Interviewer: One tyrosine on this target, set in a helix, is touched by four different side chains of the starting nanobody. The target is a single-stranded DNA-binding protein from Enterococcus, and the sequence may be only one domain of it. Here are the two chains.

Target: LWFNQYCNLRETTYMRRADLFYQLINELDNLLVNDEFMISDMFKGFVWKKVSKADRLWLGREFLNKVKNNEVKNIKIMEKTSSNKQMYKKI

Starting nanobody: QVQLQESGGGLVQAGGSLRLSCTASGRTANIFFYGWFRQAPGKDREFVAAIDWFLGGTDNAGSVKGRFTISRDNAKNTVYLQMNSLKPEDTAVYYCAAANYFDIRDPESYDYWGQGTQVTVSS

Interviewer: Which tyrosine is it, and what surrounds it?

Designer: It is the target's Y22. The binder's F32 and F33, in CDR1, and D52 and L55, in CDR2, all meet it. L55 also reaches the target's A18, F21, W58 and E62, while F54 lies against F21, K66 and V72. CDR3 only rests on Q5. Every structure and every verdict here is a computational prediction; no assay stands behind any of it.

Interviewer: The first step is F32->S + Y101->L, one edit in CDR1 and one in CDR3. Better, worse or tie?

Designer: Worse, and by a wide predicted margin, so the starting design remains the working design. F32 packs against the target's Y22, I25 and N26, and Y101 against Q5. With both edits, the model gives no trustworthy placement for either new side chain. Serine is small and polar, so it probably cannot replace the phenylalanine's bulk, but the pair doesn't show how much each edit costs.

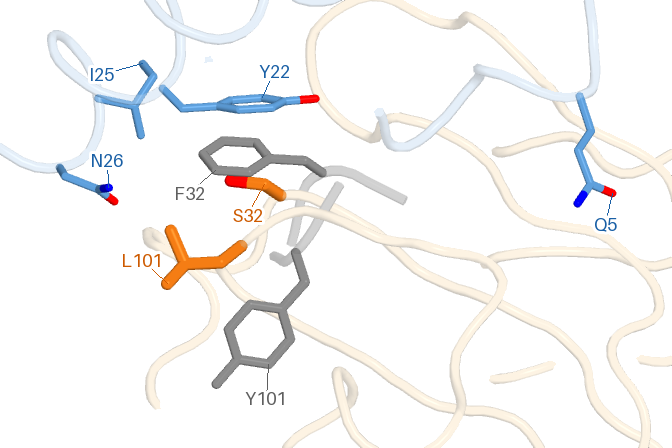
F32->S + Y101->L, with the old side chains in gray, the new ones in orange and the target's Q5, Y22, I25 and N26 in blue. Throughout, dashed lines are the polar contacts of just the one model drawn; the text counts only contacts that most of the models share.

Interviewer: Next is F54->Y, in CDR2. What does it do to affinity for the target?

Designer: Raises it, according to the prediction, and Y54 enters the working design. The old and new rings both pack on the target's F21, K66 and V72, and the binder's backbone at this position keeps its hydrogen bond to K66. Tyrosine retains the aromatic ring and adds a hydroxyl. The binder shifts a little, but the listed contacts are the same, so they don't explain the gain.

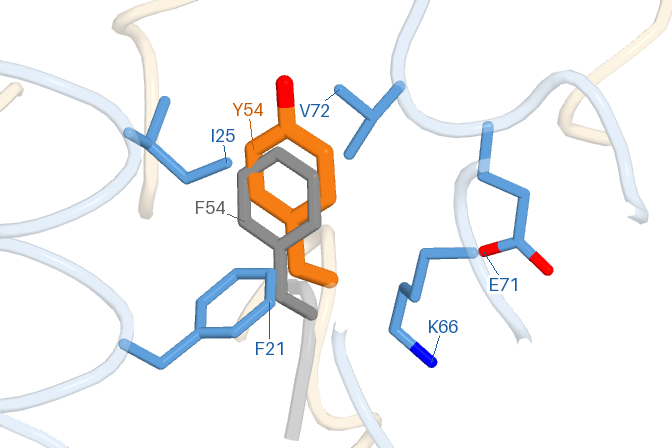
F54->Y beside the target's F21, I25, K66, E71 and V72.

Interviewer: Does D103->E, in CDR3, render the binder less effective at binding the target?

Designer: No; it is predicted to be about equally effective, and the working design keeps D103. Neither the aspartate nor the glutamate holds a steady contact with the target. Both are negatively charged and differ only modestly in length, so a tie is unsurprising.

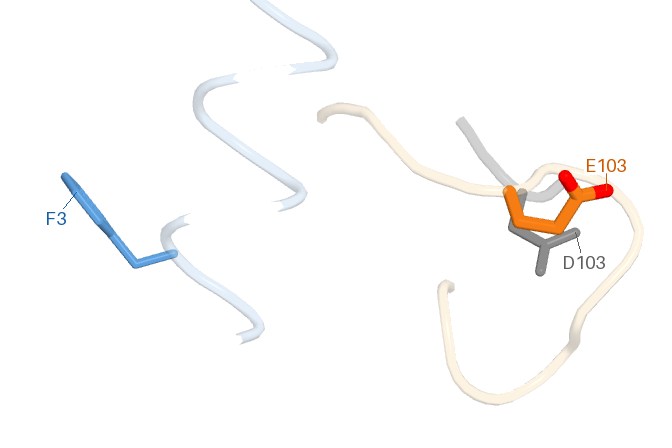
D103->E, with the target's F3 drawn.

Interviewer: If we make R27->K + I104->Y, in CDR1 and CDR3, do we lose affinity?

Designer: No, affinity is expected to hold at about the same level, and the working design is unchanged. R27 forms a salt bridge with the target's D29, which K27 does not keep even though it is also positively charged. I104 touches nothing steadily, and Y104 only grazes Q5. The salt bridge may matter little, or the tyrosine may offset its loss; the pair cannot say which.

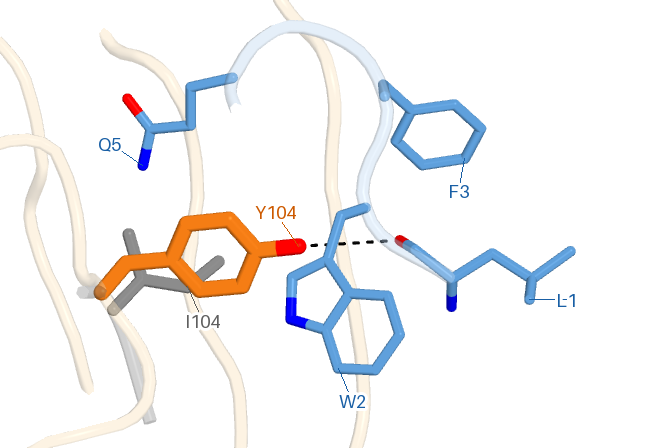
The I104->Y half of the step, near the target's L1, W2, F3 and Q5.

Interviewer: F102->R swaps an aromatic side chain in CDR3 for a charged one. Better, worse or tie?

Designer: Better, by prediction, so R102 joins Y54 in the working design. F102 makes only light contact with the target's Y6 and C7. R102 has no steady partner in this model, and the binder's position shifts. The contacts therefore show that little is given up, but not where the improvement comes from.

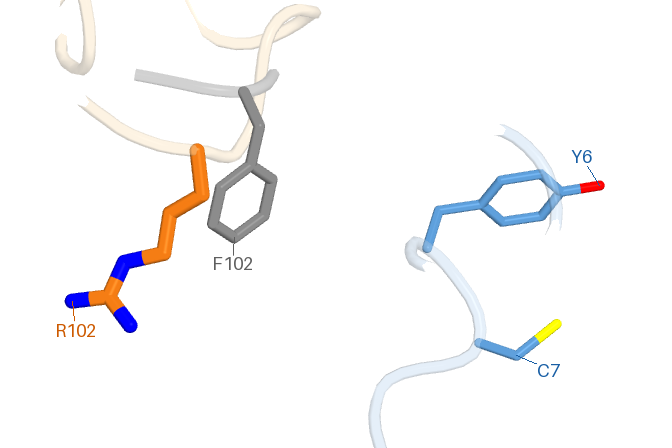
F102->R, with the target's Y6 and C7 drawn.

Interviewer: Now two edits in CDR2, L55->H + G57->F. What do they do to affinity?

Designer: They lower it sharply, the model predicts, and the working design stands. L55 packs on the target's A18, F21, Y22, W58 and E62. H55 loses W58 but adds Y14 and a hydrogen bond to E62, while F57 also packs on Y14. Nearby, D52 gains a hydrogen bond to Y14 but no longer packs on Y22. Histidine may be too polar for this largely greasy pocket, though F57 could share the blame.

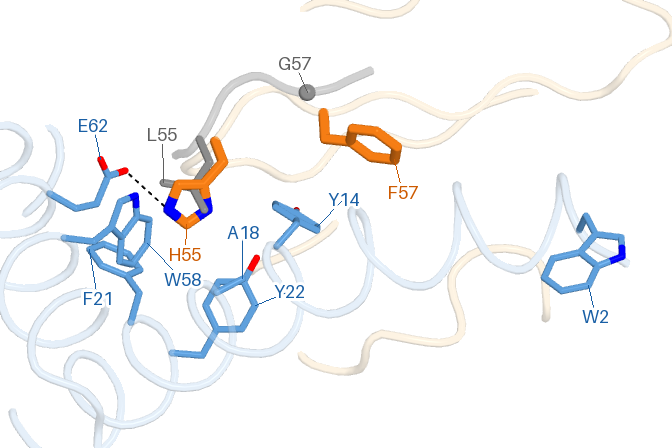
L55->H + G57->F among the target's W2, Y14, A18, F21, Y22, W58 and E62.

Interviewer: Does F32->L + F33->T, both in CDR1, render the binder less effective?

Designer: Yes, far less effective by the prediction, and both phenylalanines stay. In the working design F32 packs on the target's Y22, I25 and N26, and F33 on Y22. The model cannot place either replacement with confidence. Two aromatic rings disappear together, which probably weakens the grip around Y22, but the step doesn't apportion the loss.

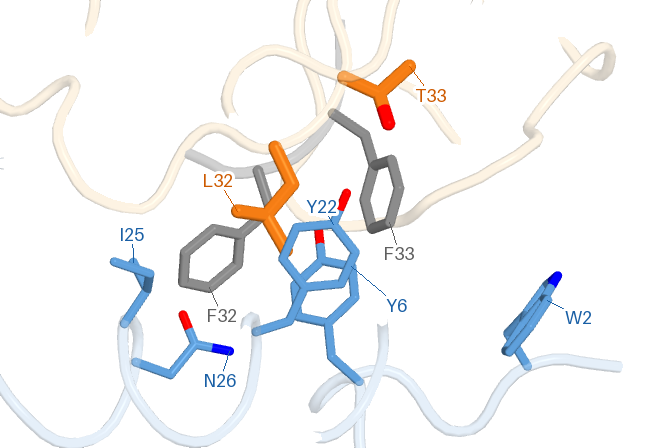
F32->L + F33->T, with the target's W2, Y6, Y22, I25 and N26.

Interviewer: F32->Y keeps a ring at that position. If we make it, do we lose affinity?

Designer: Yes, predicted affinity falls a long way, and F32 stays. Y32 still packs on the target's Y22 and I25, but not N26. The binder shifts: N30 loses its hydrogen bond to N26, F33 leaves Y22, and Y54 trades K66 for Y22. D52 gains packing and a hydrogen bond at Y14, evidently not enough to compensate. Since this is a single edit, the loss belongs to it; the added polar hydroxyl is probably unwelcome here.

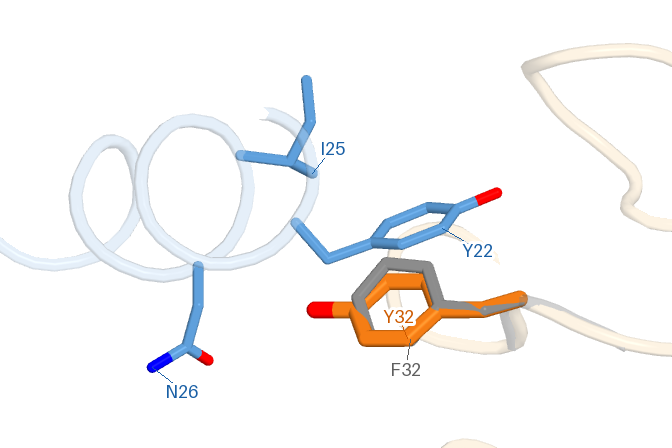
F32->Y near the target's Y22, I25 and N26, with the old binder laid onto the new pose.

Interviewer: A29->P + T58->S, in CDR1 and CDR2: better, worse or tie?

Designer: Tie, as far as the prediction can tell, so A29 and T58 remain in the working design. Alanine and proline both brush the target's I25. T58 has no steady contact, while S58 lightly meets C7, N8 and L9. The binder moves somewhat, but these are faint touches before and after, which fits a result close to even.

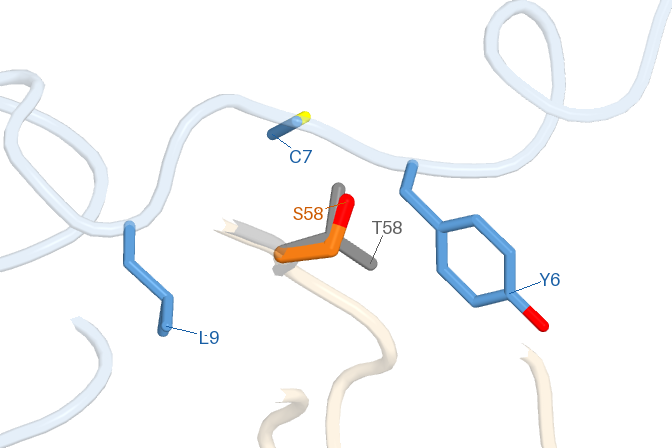
The T58->S half of the step near the target's C7 and L9, with Y6 also drawn and the old binder laid onto the new pose.

Interviewer: What does T58->I, a greasier choice at the same CDR2 position, do to affinity?

Designer: It leaves it about unchanged in the prediction, and T58 stays. Neither side chain finds a steady contact, so the extra greasy surface has nothing to pack against. Elsewhere, the binder's framework R72 gains a salt bridge with the target's E71, with no visible benefit to the ranking.

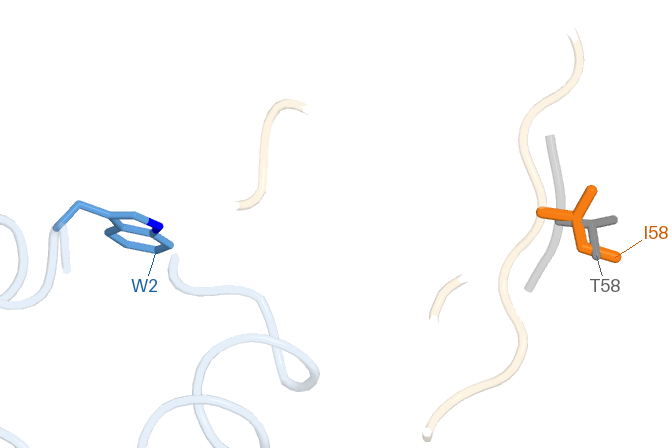
T58->I, with the target's W2 drawn.

Interviewer: Does L55->D + I104->Q, in CDR2 and CDR3, render the binder less effective?

Designer: Yes, far less effective in the model's view, and the working design keeps L55 and I104. L55 fills the pocket formed by the target's A18, F21, Y22, W58 and E62; I104 has no steady contact. Neither new side chain gets a dependable placement. An aspartate would put negative charge among greasy residues and near E62, a likely problem, although the paired edit prevents a clean assignment.

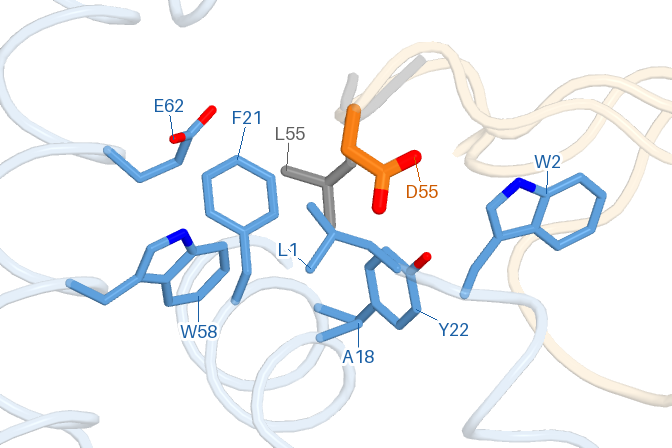
L55->D near the target's L1, W2, A18, F21, Y22, W58 and E62, with the variant laid onto the earlier design's pose.

Interviewer: If we make N30->F + F33->I, both in CDR1, do we lose affinity?

Designer: Yes, a large loss is predicted, so neither edit is kept. N30 gives up a hydrogen bond to the target's N26, while F30 packs on I25, N26 and D29. F33 gives up its packing on Y22, and I33 finds no steady replacement. The binder also shifts. New packing at position 30 doesn't rescue the pair, perhaps because isoleucine lacks the aromatic ring that met Y22.

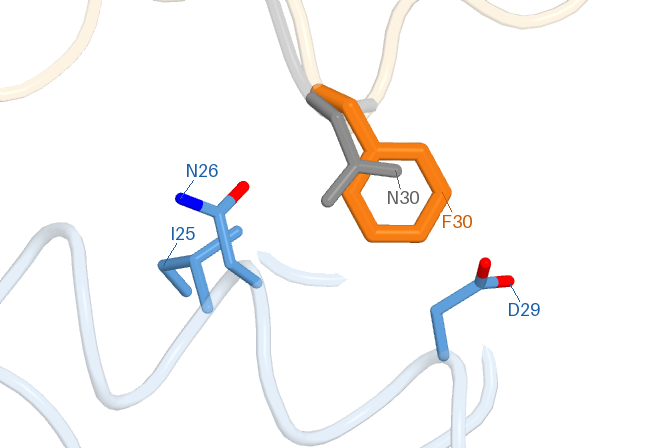
The N30->F half of the step, with the target's I25, N26 and D29.

Interviewer: A29->Q + G57->P edits CDR1 and CDR2 together. Better, worse or tie?

Designer: Better, by a large predicted margin, and both edits enter the working design alongside Y54 and R102. A29 only brushes the target's I25; Q29 packs on V72, and its side chain hydrogen-bonds to the backbone of K73. G57 has no steady contact, while P57 packs on Y14. As the binder shifts, D52 gains a hydrogen bond to Y14, L55 also packs there, and R72 pairs with E71. The added contacts plausibly help, but the credit belongs to the pair.

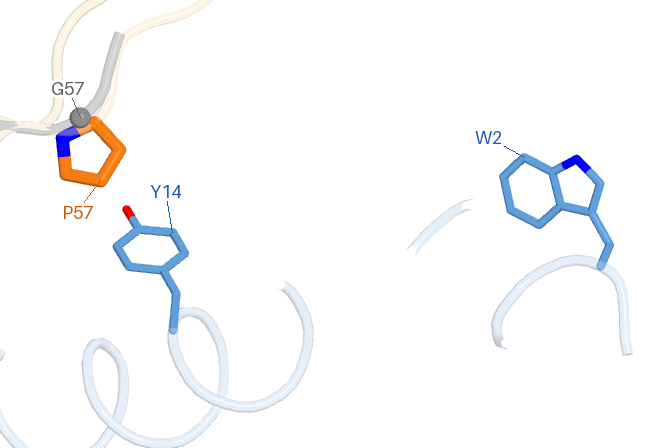
The G57->P half of the step, with the target's W2 and Y14.

Interviewer: What does F32->L + R102->N, in CDR1 and CDR3, do to affinity?

Designer: It lowers it severely, by prediction, and the working design holds. In that design R102 now has partners: it packs on the target's M15, hydrogen-bonds to M15's backbone and forms a salt bridge with D19. N102 has no steady contact. L32 keeps Y22 and I25 but loses N26. The binder shifts, and D52 and L55 lose their links to Y14. Some contacts appear, including N30 to D29, Q29 to K73 and Y54 to I25. Asparagine's lack of charge rules out the D19 salt bridge, but the leucine may contribute to the loss too.

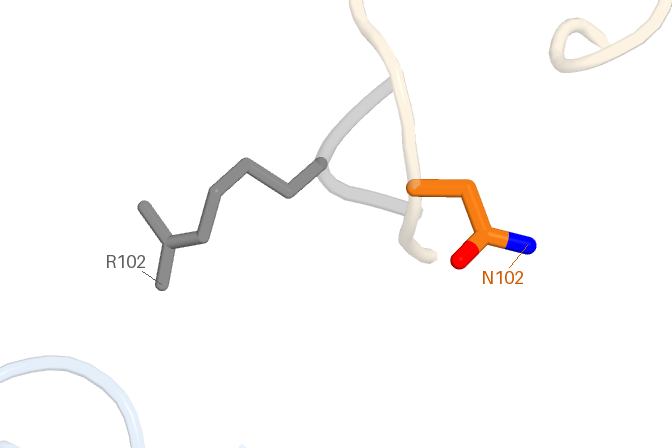
The R102->N half of the step, with the old binder laid onto the new pose and no target residue close enough to be drawn.

Interviewer: Does D52->E, in CDR2, render the binder less effective?

Designer: Yes, less effective by the prediction, a plain loss rather than a drastic one. D52 packs on and hydrogen-bonds to both Y14 and Y22 of the target. E52 keeps only the hydrogen bond to Y22, and R102 loses its hydrogen bond to M15's backbone. The charge is the same, so the longer side chain is the likely trouble. D52 stays.

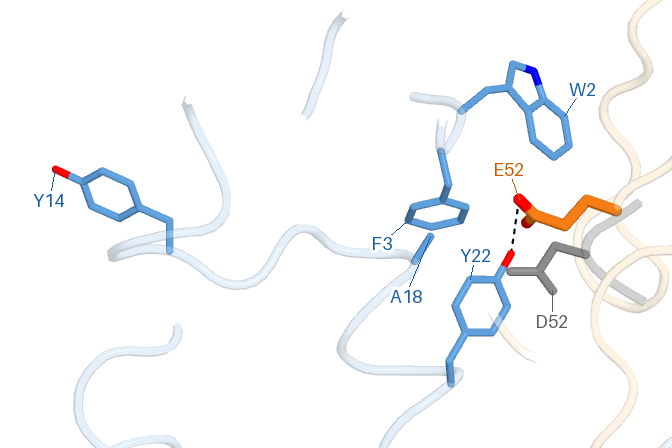
D52->E near the target's W2, F3, Y14, A18 and Y22.

Interviewer: If we make R102->Y, do we lose affinity?

Designer: Yes, predicted affinity falls heavily, and R102 stays. Y102 only skims the target's D19, so the salt bridge and both contacts with M15 go. The binder shifts, and D52, L55 and P57 lose contacts with Y14. Tyrosine has no positive charge to pair with D19, a probable part of the loss, and here no second edit confuses the reading.

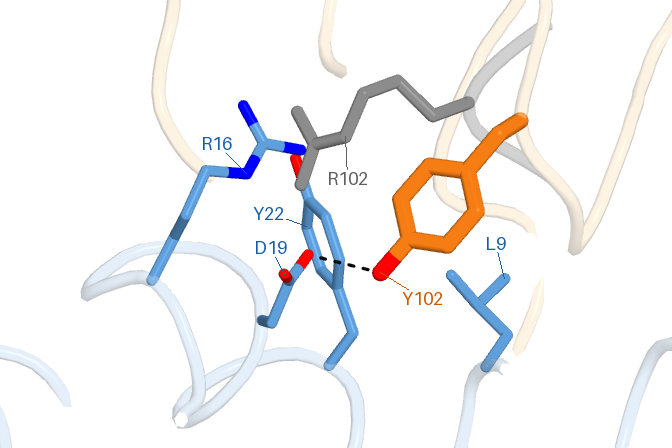
R102->Y near the target's L9, R16, D19 and Y22, with the old binder laid onto the new pose.

Interviewer: And Y54->N, in CDR2: better, worse or tie?

Designer: Worse, far worse in the prediction, so Y54 stays. It packs on the target's F21 and K66, with a backbone hydrogen bond to K66. The model offers no reliable placement for N54. Asparagine is smaller and has no aromatic ring, which probably leaves F21 and K66 poorly covered.

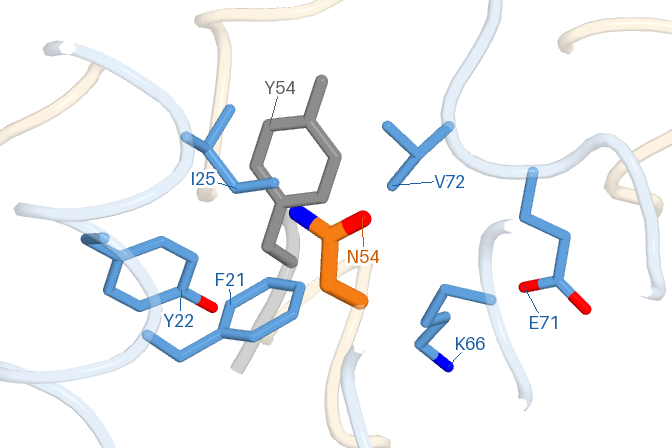
Y54->N, with the target's F21, Y22, I25, K66, E71 and V72.

Interviewer: Where does the working design end up?

Designer: It carries A29->Q, F54->Y, G57->P and F102->R, and is predicted to be far better than the starting nanobody.

Final design: QVQLQESGGGLVQAGGSLRLSCTASGRTQNIFFYGWFRQAPGKDREFVAAIDWYLGPTDNAGSVKGRFTISRDNAKNTVYLQMNSLKPEDTAVYYCAAANYRDIRDPESYDYWGQGTQVTVSS

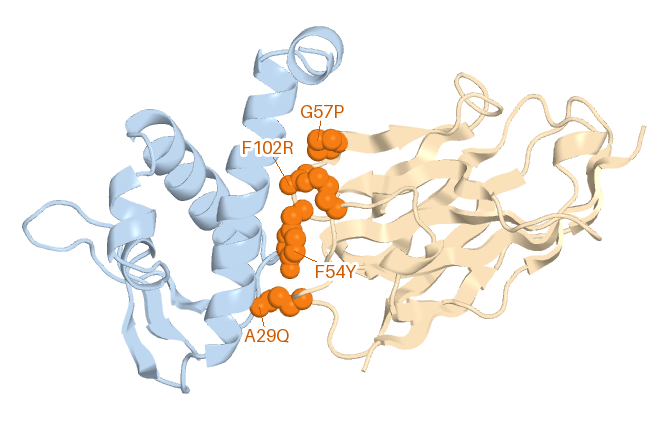
The whole final complex, with the target in pale blue, the binder in pale orange and the side chains that differ from the start as orange spheres.

Interviewer: So what does this target want from a binder?

Designer: The predictions favor an aromatic, greasy CDR1 and CDR2 around the target's Y22, with charge placed at the edges. Position 32 wants phenylalanine: tyrosine alone fails badly, and serine and leucine fail in pairs. Phenylalanine also looks right at 33, though its replacements were only tried alongside other edits. Position 54 wants an aromatic ring, with tyrosine ahead of phenylalanine and asparagine far behind. Position 55 favors leucine; histidine and aspartate both sit in losing pairs, so polar or charged groups there are a risk.

At 52, a short acid suits Y14 and Y22 better than a longer one. At 102, arginine is favored, and in the final model it reaches M15 and D19. Glutamine at 29 and proline at 57 are favored together, their separate shares unknown. Positions 58 and 103 tolerate the changes tried, so they offer little leverage. The main thing to avoid is disturbing the rings around Y22: new contacts elsewhere don't make up for that in these predictions.